The target was an acyl carrier protein from Flavobacteriaceae, or possibly one domain of it: MLTHFRDVKPKLEIDSNDSNFKEELGVDSLDMAEFVARIEQEYRIEIPDTDWSQIATVNLMAEYIHNVQH

The starting binder was a 92-residue miniprotein: SILEWFDEPVSEKVARAHLRAIRRAIKEYGSDEELARIVEEEFRELSKDDAELAASIFEKLIEKRARRGGDKEKIEYYRRLAKVMRAEAERR

This is the structural model for those sequences.
Amino acid sequence: MLTHFRDVKPKLEIDSNDSNFKEELGVDSLDMAEFVARIEQEYRIEIPDTDWSQIATVNLMAEYIHNVQH
Amino acid sequence: SILEWFDEPVSEKVARAHLRAIRRAIKEYGSDEELARIVEEEFRELSKDDAELAASIFEKLIEKRARRGGDKEKIEYYRRLAKVMRAEAERR
């Protein structure tokens, strides 16, 4: 499980992406809704909107996914 | 906060209704009837002005995506959802 997660990790660029999606990468709310939907489908999880503030960077998103799956 | 995903000041209530409706529509990929139910449910507690704002924000985002030359089928689906949002706001 953890090894599988690290195989997907390069797509997220976790270590190189502490950048805030909105402020530095220009991600808008539609982009974010699509990102969340993709993540939910790919990892087979649900990310309630109350948790979306916890996934503002690639590193935070990866940490969130790891915590939910374990 | 989820407000960080917006370029303009919005209440949390508006932001949540906007995001929840869009996310559900993406995941469920519904008929007009399904979209109407999704929007009615997620916009239920919004005033007319708040519902209009939620729809207006989504309309702007769709046009931004269309200018980038995105997937035409997806953009048309989003336009259908936006029309449903406007119709729901009009019922207030």
């Amino acid at each position: 499980m953890l090894t599988h997660f690290r195989d997907v990790k390069p797509k997220l660029e976790i270590d190189s992406n502490d950048s805030n999606f909105k402020e530095e990468l220009g991600v808008d709310s539609l982009d974010m809704a699509e990102f969340v939907a993709r993540i939910e489908q790919e990892y087979r999880i649900e990310i309630p909107d109350t948790d979306w503030s916890q996934i503002a960077t690639v590193n935070l998103m990866a940490e969130y996914i790891h915590n939910v799956q374990h | 906060s989820i407000l960080e995903w917006f370029d303009e000041p919005v209440s949390e209530k508006v932001a949540r209704a906007h995001l929840r409706a869009i996310r559900r529509a993406i995941k469920e990929y519904g008929s007009d009837e399904e979209l109407a139910r999704i929007v009615e449910e997620e916009f239920r507690e919004l005033s007319k002005d708040d519902a209009e704002l939620a729809a207006s924000i989504f309309e702007k985002l769709i046009e931004k995506r269309a200018r980038r030359g995105g997937d035409k089928e997806k953009i048309e689906y989003y336009r259908r959802l936006a029309k449903v949002m406007r119709a729901e706001a009009e019922r207030r």

The site centered on the target helix running from Ser29 to Gln41, where nonpolar Leu30, Met32, Ala33 and Ala37 lay among acidic Asp31, Glu34 and Glu40. Target Lys22, Asp28, Asp49 and Trp52 extended this surface. The binder engaged it through its N-terminal loop and helices 1, 3 and 4. All structures and binding effects described here were computed, and would need to be confirmed by experiment. Each mutant was compared with the template, the best design up to that point.

L61Y, in helix 3, was predicted to be tolerated but brought no gain and was not kept. Tyrosine lay against target Asp28 and Leu30 as leucine had, and its hydroxyl added no hydrogen bond to the target.

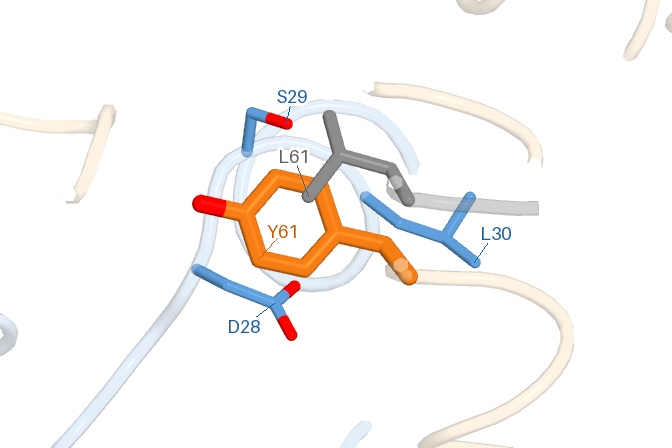
L61Y beside target Asp28, Ser29 and Leu30, with the old side chain in gray, the new in orange and target residues in blue. In every panel, a dashed line is a polar contact in that particular model; only those that persist from model to model count as bonds in the text.

With I2F/H18Y, the modelled interface improved, and this mutant became the template. Loop residue 2 moved from target Asp49 to Trp52 and made a backbone hydrogen bond to Ser53. In helix 1, tyrosine preserved histidine's hydrogen bond to target Ser29 and added packing there. Either substitution could have supplied the gain.

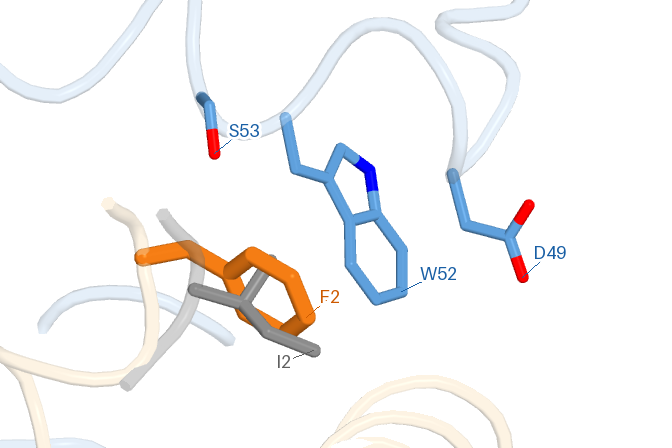
I2F with target Asp49, Trp52 and Ser53.

I26Y/K27A/Y78L scored below the template. Binder Tyr26 gained hydrogen bonds to target Glu34 and Gln41, but alanine at 27 lost the salt bridge to target Glu40. In helix 4, leucine at 78 gave up tyrosine's hydrogen bond to target Glu34 and only grazed Leu30. These losses probably outweighed the new bonds.

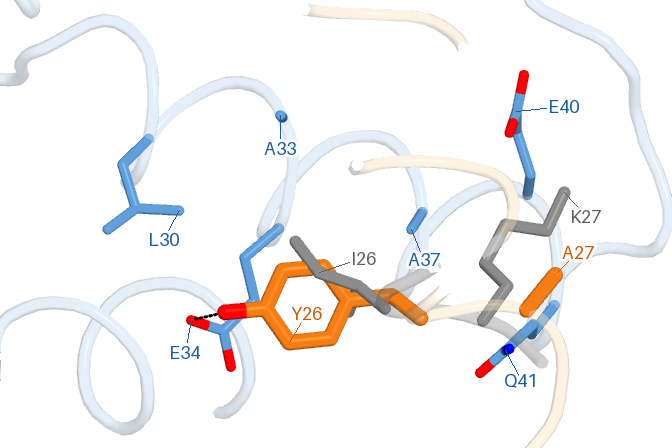
I26Y and K27A with target Glu34, Ala37, Glu40 and Gln41.

W5Y was far superior by the score and was carried forward. Both loop residues made a backbone hydrogen bond with target Ser29 and touched Met32 and Trp52, but tyrosine exchanged contact with target Ile55 for packing against Lys22, Val27 and Ser29. The smaller ring apparently fitted this surface better. Binder Arg23 also gained contacts with target Ala33 and Trp52.

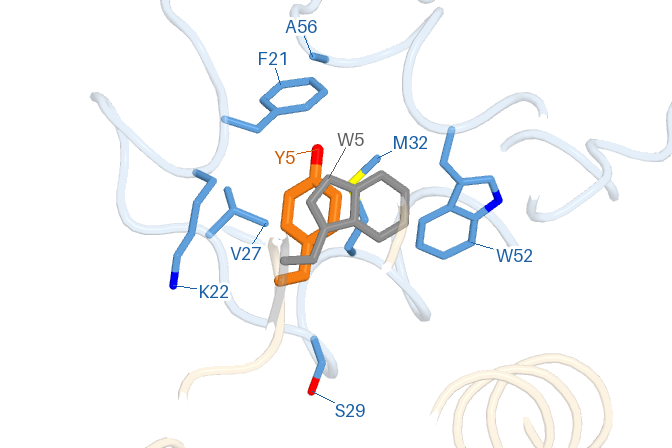
W5Y among target Lys22, Val27, Ser29, Met32 and Trp52.

With Y5W/F58L, the modelled interface deteriorated sharply. Tryptophan again reached target Ile55 at the expense of Lys22 and Val27, while leucine at 58 in helix 3 retained phenylalanine's contact with target Leu30. Given the preceding result, the reversion at position 5 was the likelier cause.

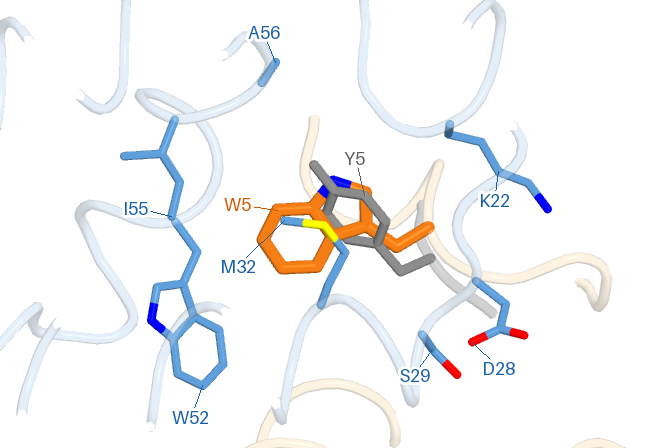
Y5W with target Lys22, Ser29, Met32, Trp52 and Ile55.

K27S/R68W was computed to be unfavorable. Lysine at 27 had formed a salt bridge with target Glu40 and lain along Ala37 and Gln41, and arginine at 68 had paired with target Asp31. Neither replacement held a stable contact, suggesting that long, positive side chains suited this acidic surface better.

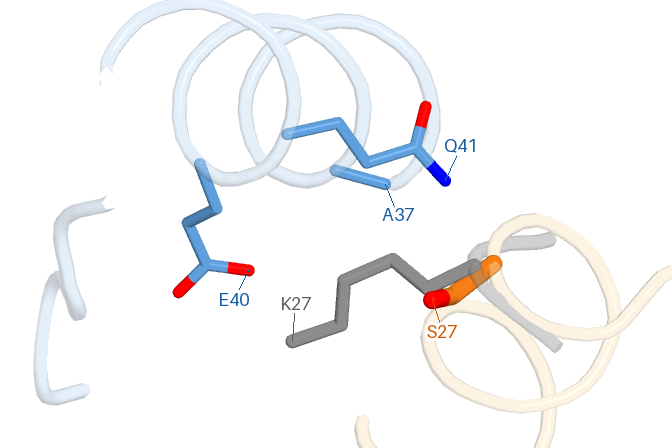
K27S opposite target Ala37, Glu40 and Gln41.

Y5T/R16Q/Y18V scored far below the template. Threonine at 5 hydrogen-bonded to target Ser29 but no longer reached Val27, Met32 or Trp52. Glutamine at 16 reduced a salt bridge with target Asp49 to simple packing, and valine at 18 lost hold of target Ser29. Binder Asp7 also parted from target Lys22. Removing both aromatic rings plausibly contributed, although the effects were not separated.

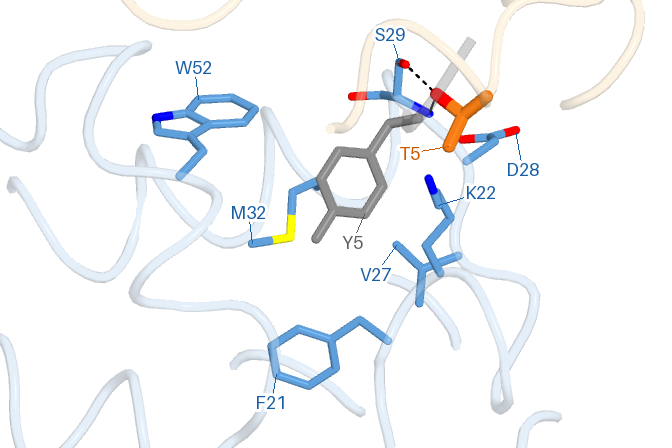
Y5T among target Lys22, Asp28, Ser29, Met32 and Trp52.

Y18S was predicted to be damaging. Serine retained a hydroxyl, yet lost both the hydrogen bond and the packing with target Ser29. Position 18 therefore seemed to need a side chain long enough to deliver its polar group across the interface.

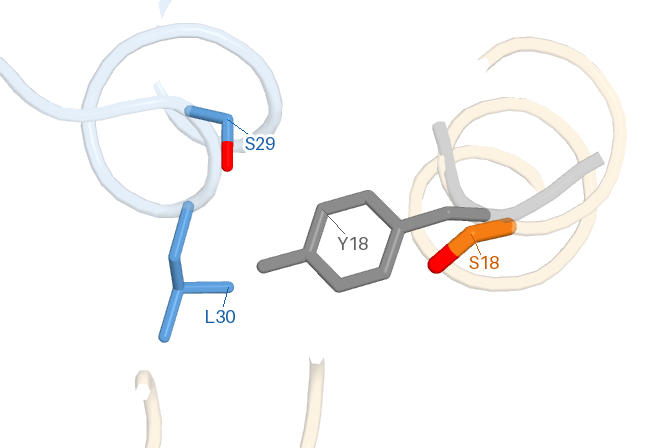
Y18S beside target Ser29 and Leu30.

R16S/I26V/F58I was computed to be favorable and became the template. Serine at 16 replaced the salt bridge to target Asp49 with a hydrogen bond. Valine at 26 stayed against target Glu34 and Ala37 and added Arg38, while isoleucine at 58 remained on target Leu30. Binder Ile22 also met target Leu30, and binder Lys74 formed a salt bridge with target Glu34. The smaller side chains may have let the helices settle more snugly, but none could be credited alone.

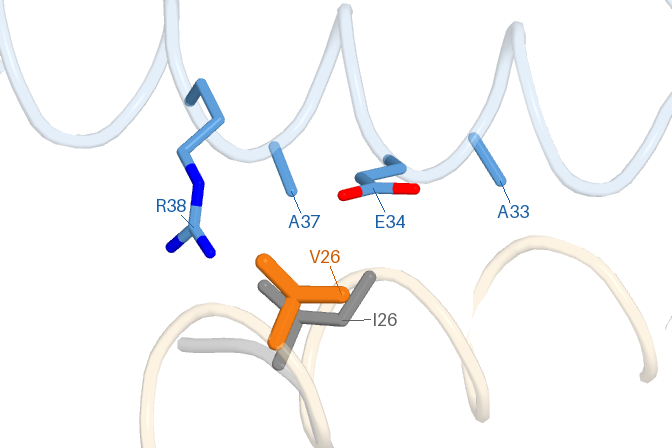
I26V with target Ala33, Glu34, Ala37 and Arg38.

I22R/K74D was inferior by the score. Arginine at 22 kept its contacts with target Leu30 and Ala33 and paired with Glu34, whereas aspartate at 74 lost lysine's salt bridge to that same glutamate. Binder Lys64 and Arg65 also lost their bridges to target Asp28 and Glu34, respectively. The new pairing apparently did not compensate for the disturbed charge network.

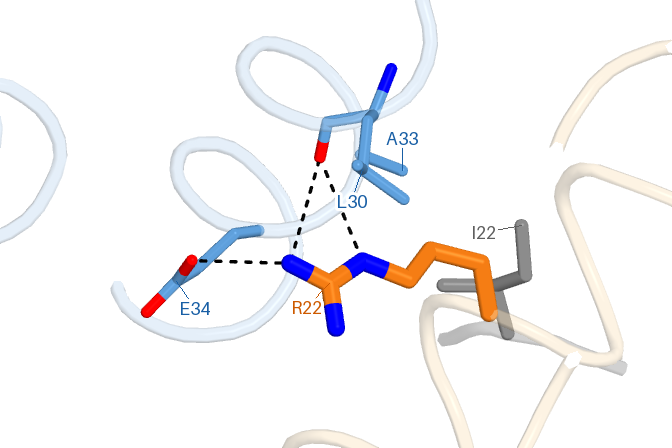
I22R with target Leu30, Ala33 and Glu34.

Y5R was predicted to be severely damaging. The backbone hydrogen bond with target Ser29 survived, as did packing with Ser29 and Met32, but contacts with target Lys22, Val27 and Trp52 disappeared. A flexible, charged chain seemed a poor substitute for the flat ring in this largely nonpolar patch.

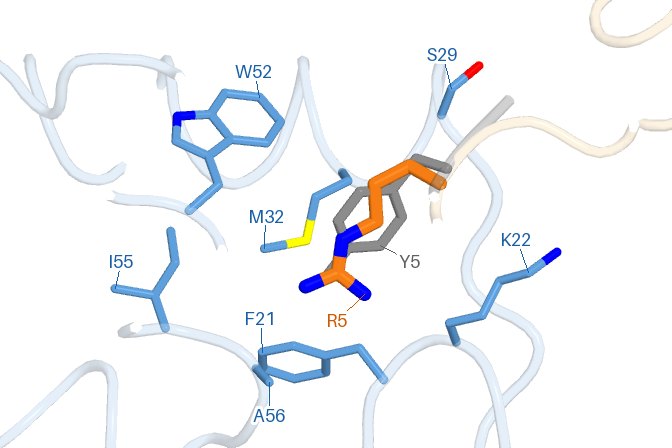
Y5R among target Lys22, Ser29, Met32 and Trp52.

With L19D/V26A, both in helix 1, the modelled interface deteriorated. Leucine at 19 had rested on target Trp52, whereas aspartate placed a negative charge near target Asp49. Alanine at 26 lost valine's packing and merely brushed target Ala37 and Gln41. Both repulsion and lost nonpolar contact may have contributed.

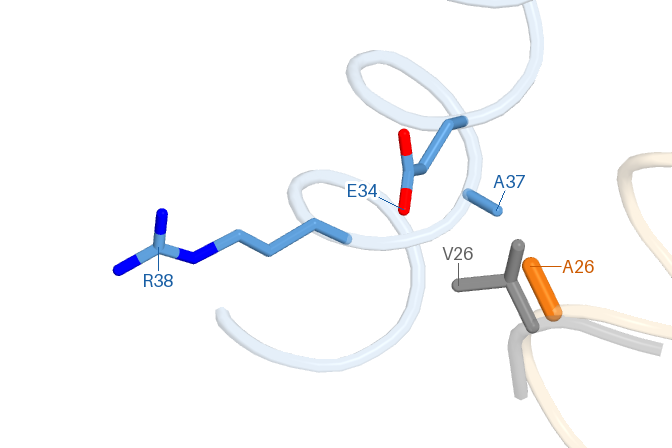
V26A opposite target Glu34, Ala37 and Arg38.

L19A scored below the template. Alanine still touched target Trp52, but binder Tyr5 lost its contact with that ring, and binder Phe2 shifted from target Asp49 toward Ser29 and Met32. Leucine's bulk may thus have helped organize the neighboring loop.

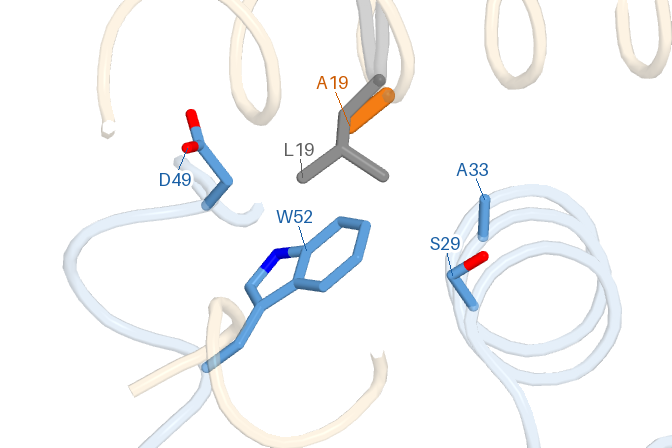
L19A with target Ser29, Ala33, Asp49 and Trp52.

Y5A/R23F was computed to be strongly unfavorable. Alanine at 5 remained in contact only with target Ser29. Phenylalanine at 23 lay against target Val36, Ala37, Glu40 and Trp52 but could not reproduce arginine's salt bridge to Glu40. The result matched the earlier sensitivity of position 5, leaving the effect of R23F itself uncertain.

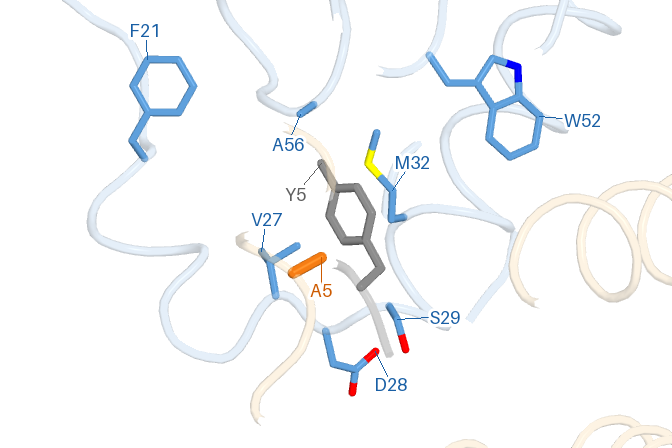
Y5A among target Val27, Ser29, Met32 and Trp52.

F2H scored about level with the template and was not adopted. Histidine preserved the packing against target Asp49 and Trp52 and added a hydrogen bond to the Asp49 backbone, without evident benefit.

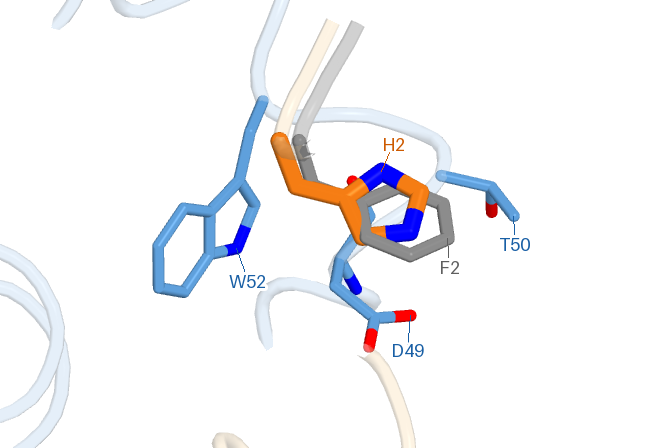
F2H beside target Asp49, Thr50 and Trp52.

I58A/R65G/Y78F was predicted to be tolerated, and the template remained unchanged. Binder residues 58 and 65 no longer held target Leu30, and arginine's salt bridges to target Asp31 and Glu34 vanished. Phenylalanine at 78 kept the ring's packing but lost the hydrogen bond to target Glu34. The contacts did not explain why these losses cost so little.

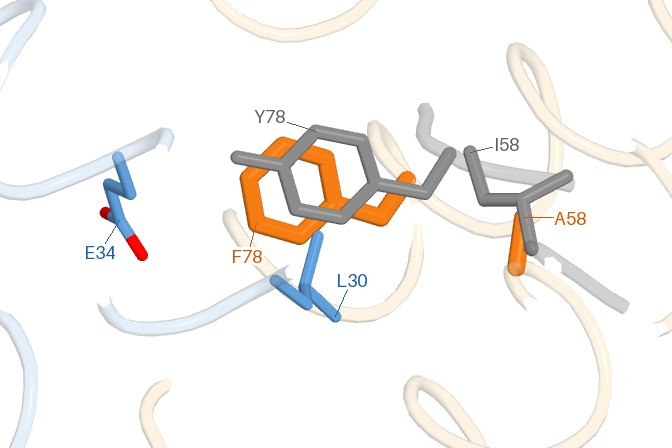
Y78F and I58A with target Leu30 and Glu34.

F2I was computed to be neutral and was not kept. Isoleucine, the starting residue, touched target Asp49 and Trp52 just as phenylalanine did. This hinted that H18Y had driven the earlier I2F/H18Y gain, although the surrounding sequence had since changed.

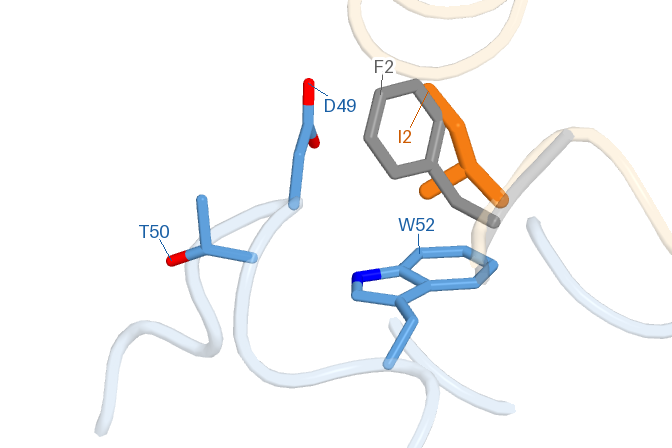
F2I beside target Asp49, Thr50 and Trp52.

F2N/I62F was neither superior nor inferior by the score, so the template was retained. Asparagine at 2 lost contact with target Trp52 but hydrogen-bonded to Asp49. Position 62 in helix 3 scarcely reached target Leu30 with either side chain.

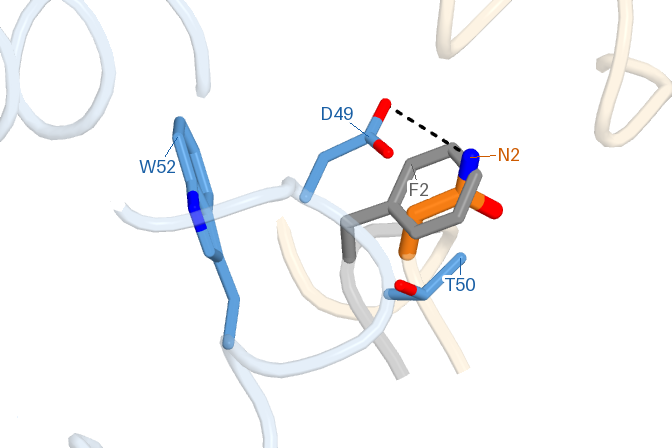
F2N beside target Asp49, Thr50 and Trp52.

With D7Q/R65Y/K74Y, the modelled interface deteriorated. Glutamine at 7 lost the salt bridge to target Lys22, and tyrosine at 74 lost the one to target Glu34. Tyrosine at 65 kept contact with target Leu30 but offered a hydrogen bond to Glu34 in place of bridges to Asp31 and Glu34. Because binder Arg65 had been dispensable in another combination, the losses at 7 and 74 may have mattered more.

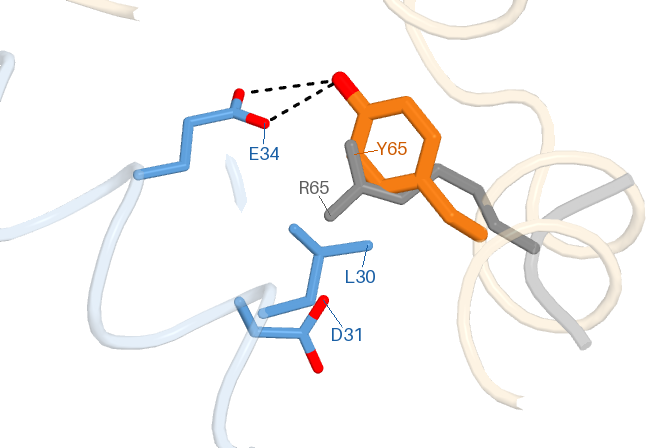
R65Y with target Leu30, Asp31 and Glu34, with the old binder superimposed on the new pose.

The best design carried I2F/W5Y/R16S/H18Y/I26V/F58I, scored far above the starting binder and had a confidently predicted interface. Its sequence was: SFLEYFDEPVSEKVASAYLRAIRRAVKEYGSDEELARIVEEEFRELSKDDAELAASIIEKLIEKRARRGGDKEKIEYYRRLAKVMRAEAERR

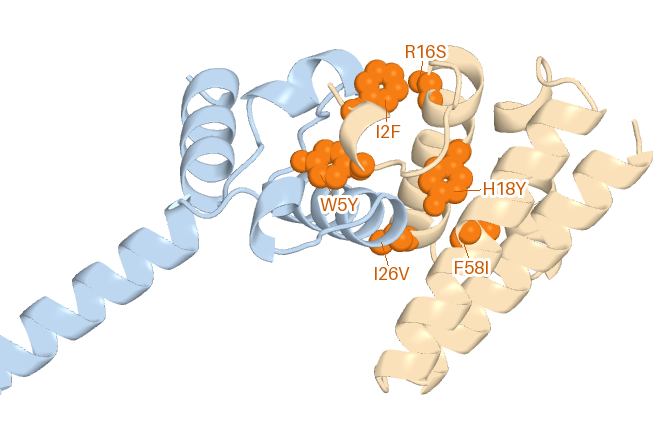
The whole final complex, with the target in pale blue, the binder in pale orange and side chains that differ from the start as orange spheres.

Above all, the predictions favored tyrosine at binder position 5, spanning target Lys22, Val27, Ser29, Met32 and Trp52. Every mutant that replaced it, whether with a larger, smaller or charged residue, scored far lower. In helix 1, they favored a long hydrogen-bonding side chain such as tyrosine at 18 for target Ser29, and a bulky nonpolar one such as leucine at 19 for target Trp52. Combined substitutions gave more tentative support to branched nonpolar residues at 22 and 26, facing target Ala33 and Ala37, and to complementary charges: binder Arg23 and Lys27 for target Glu40, binder Lys74 for target Glu34, and binder Asp7 for target Lys22. Binder positions 2, 61 and 62 accepted the alternatives tried, as did 58, 65 and 78 in one combination. The predictions argued against shortening residues 18 or 19 and, less directly, against placing acidic side chains near target Asp49 or Glu34.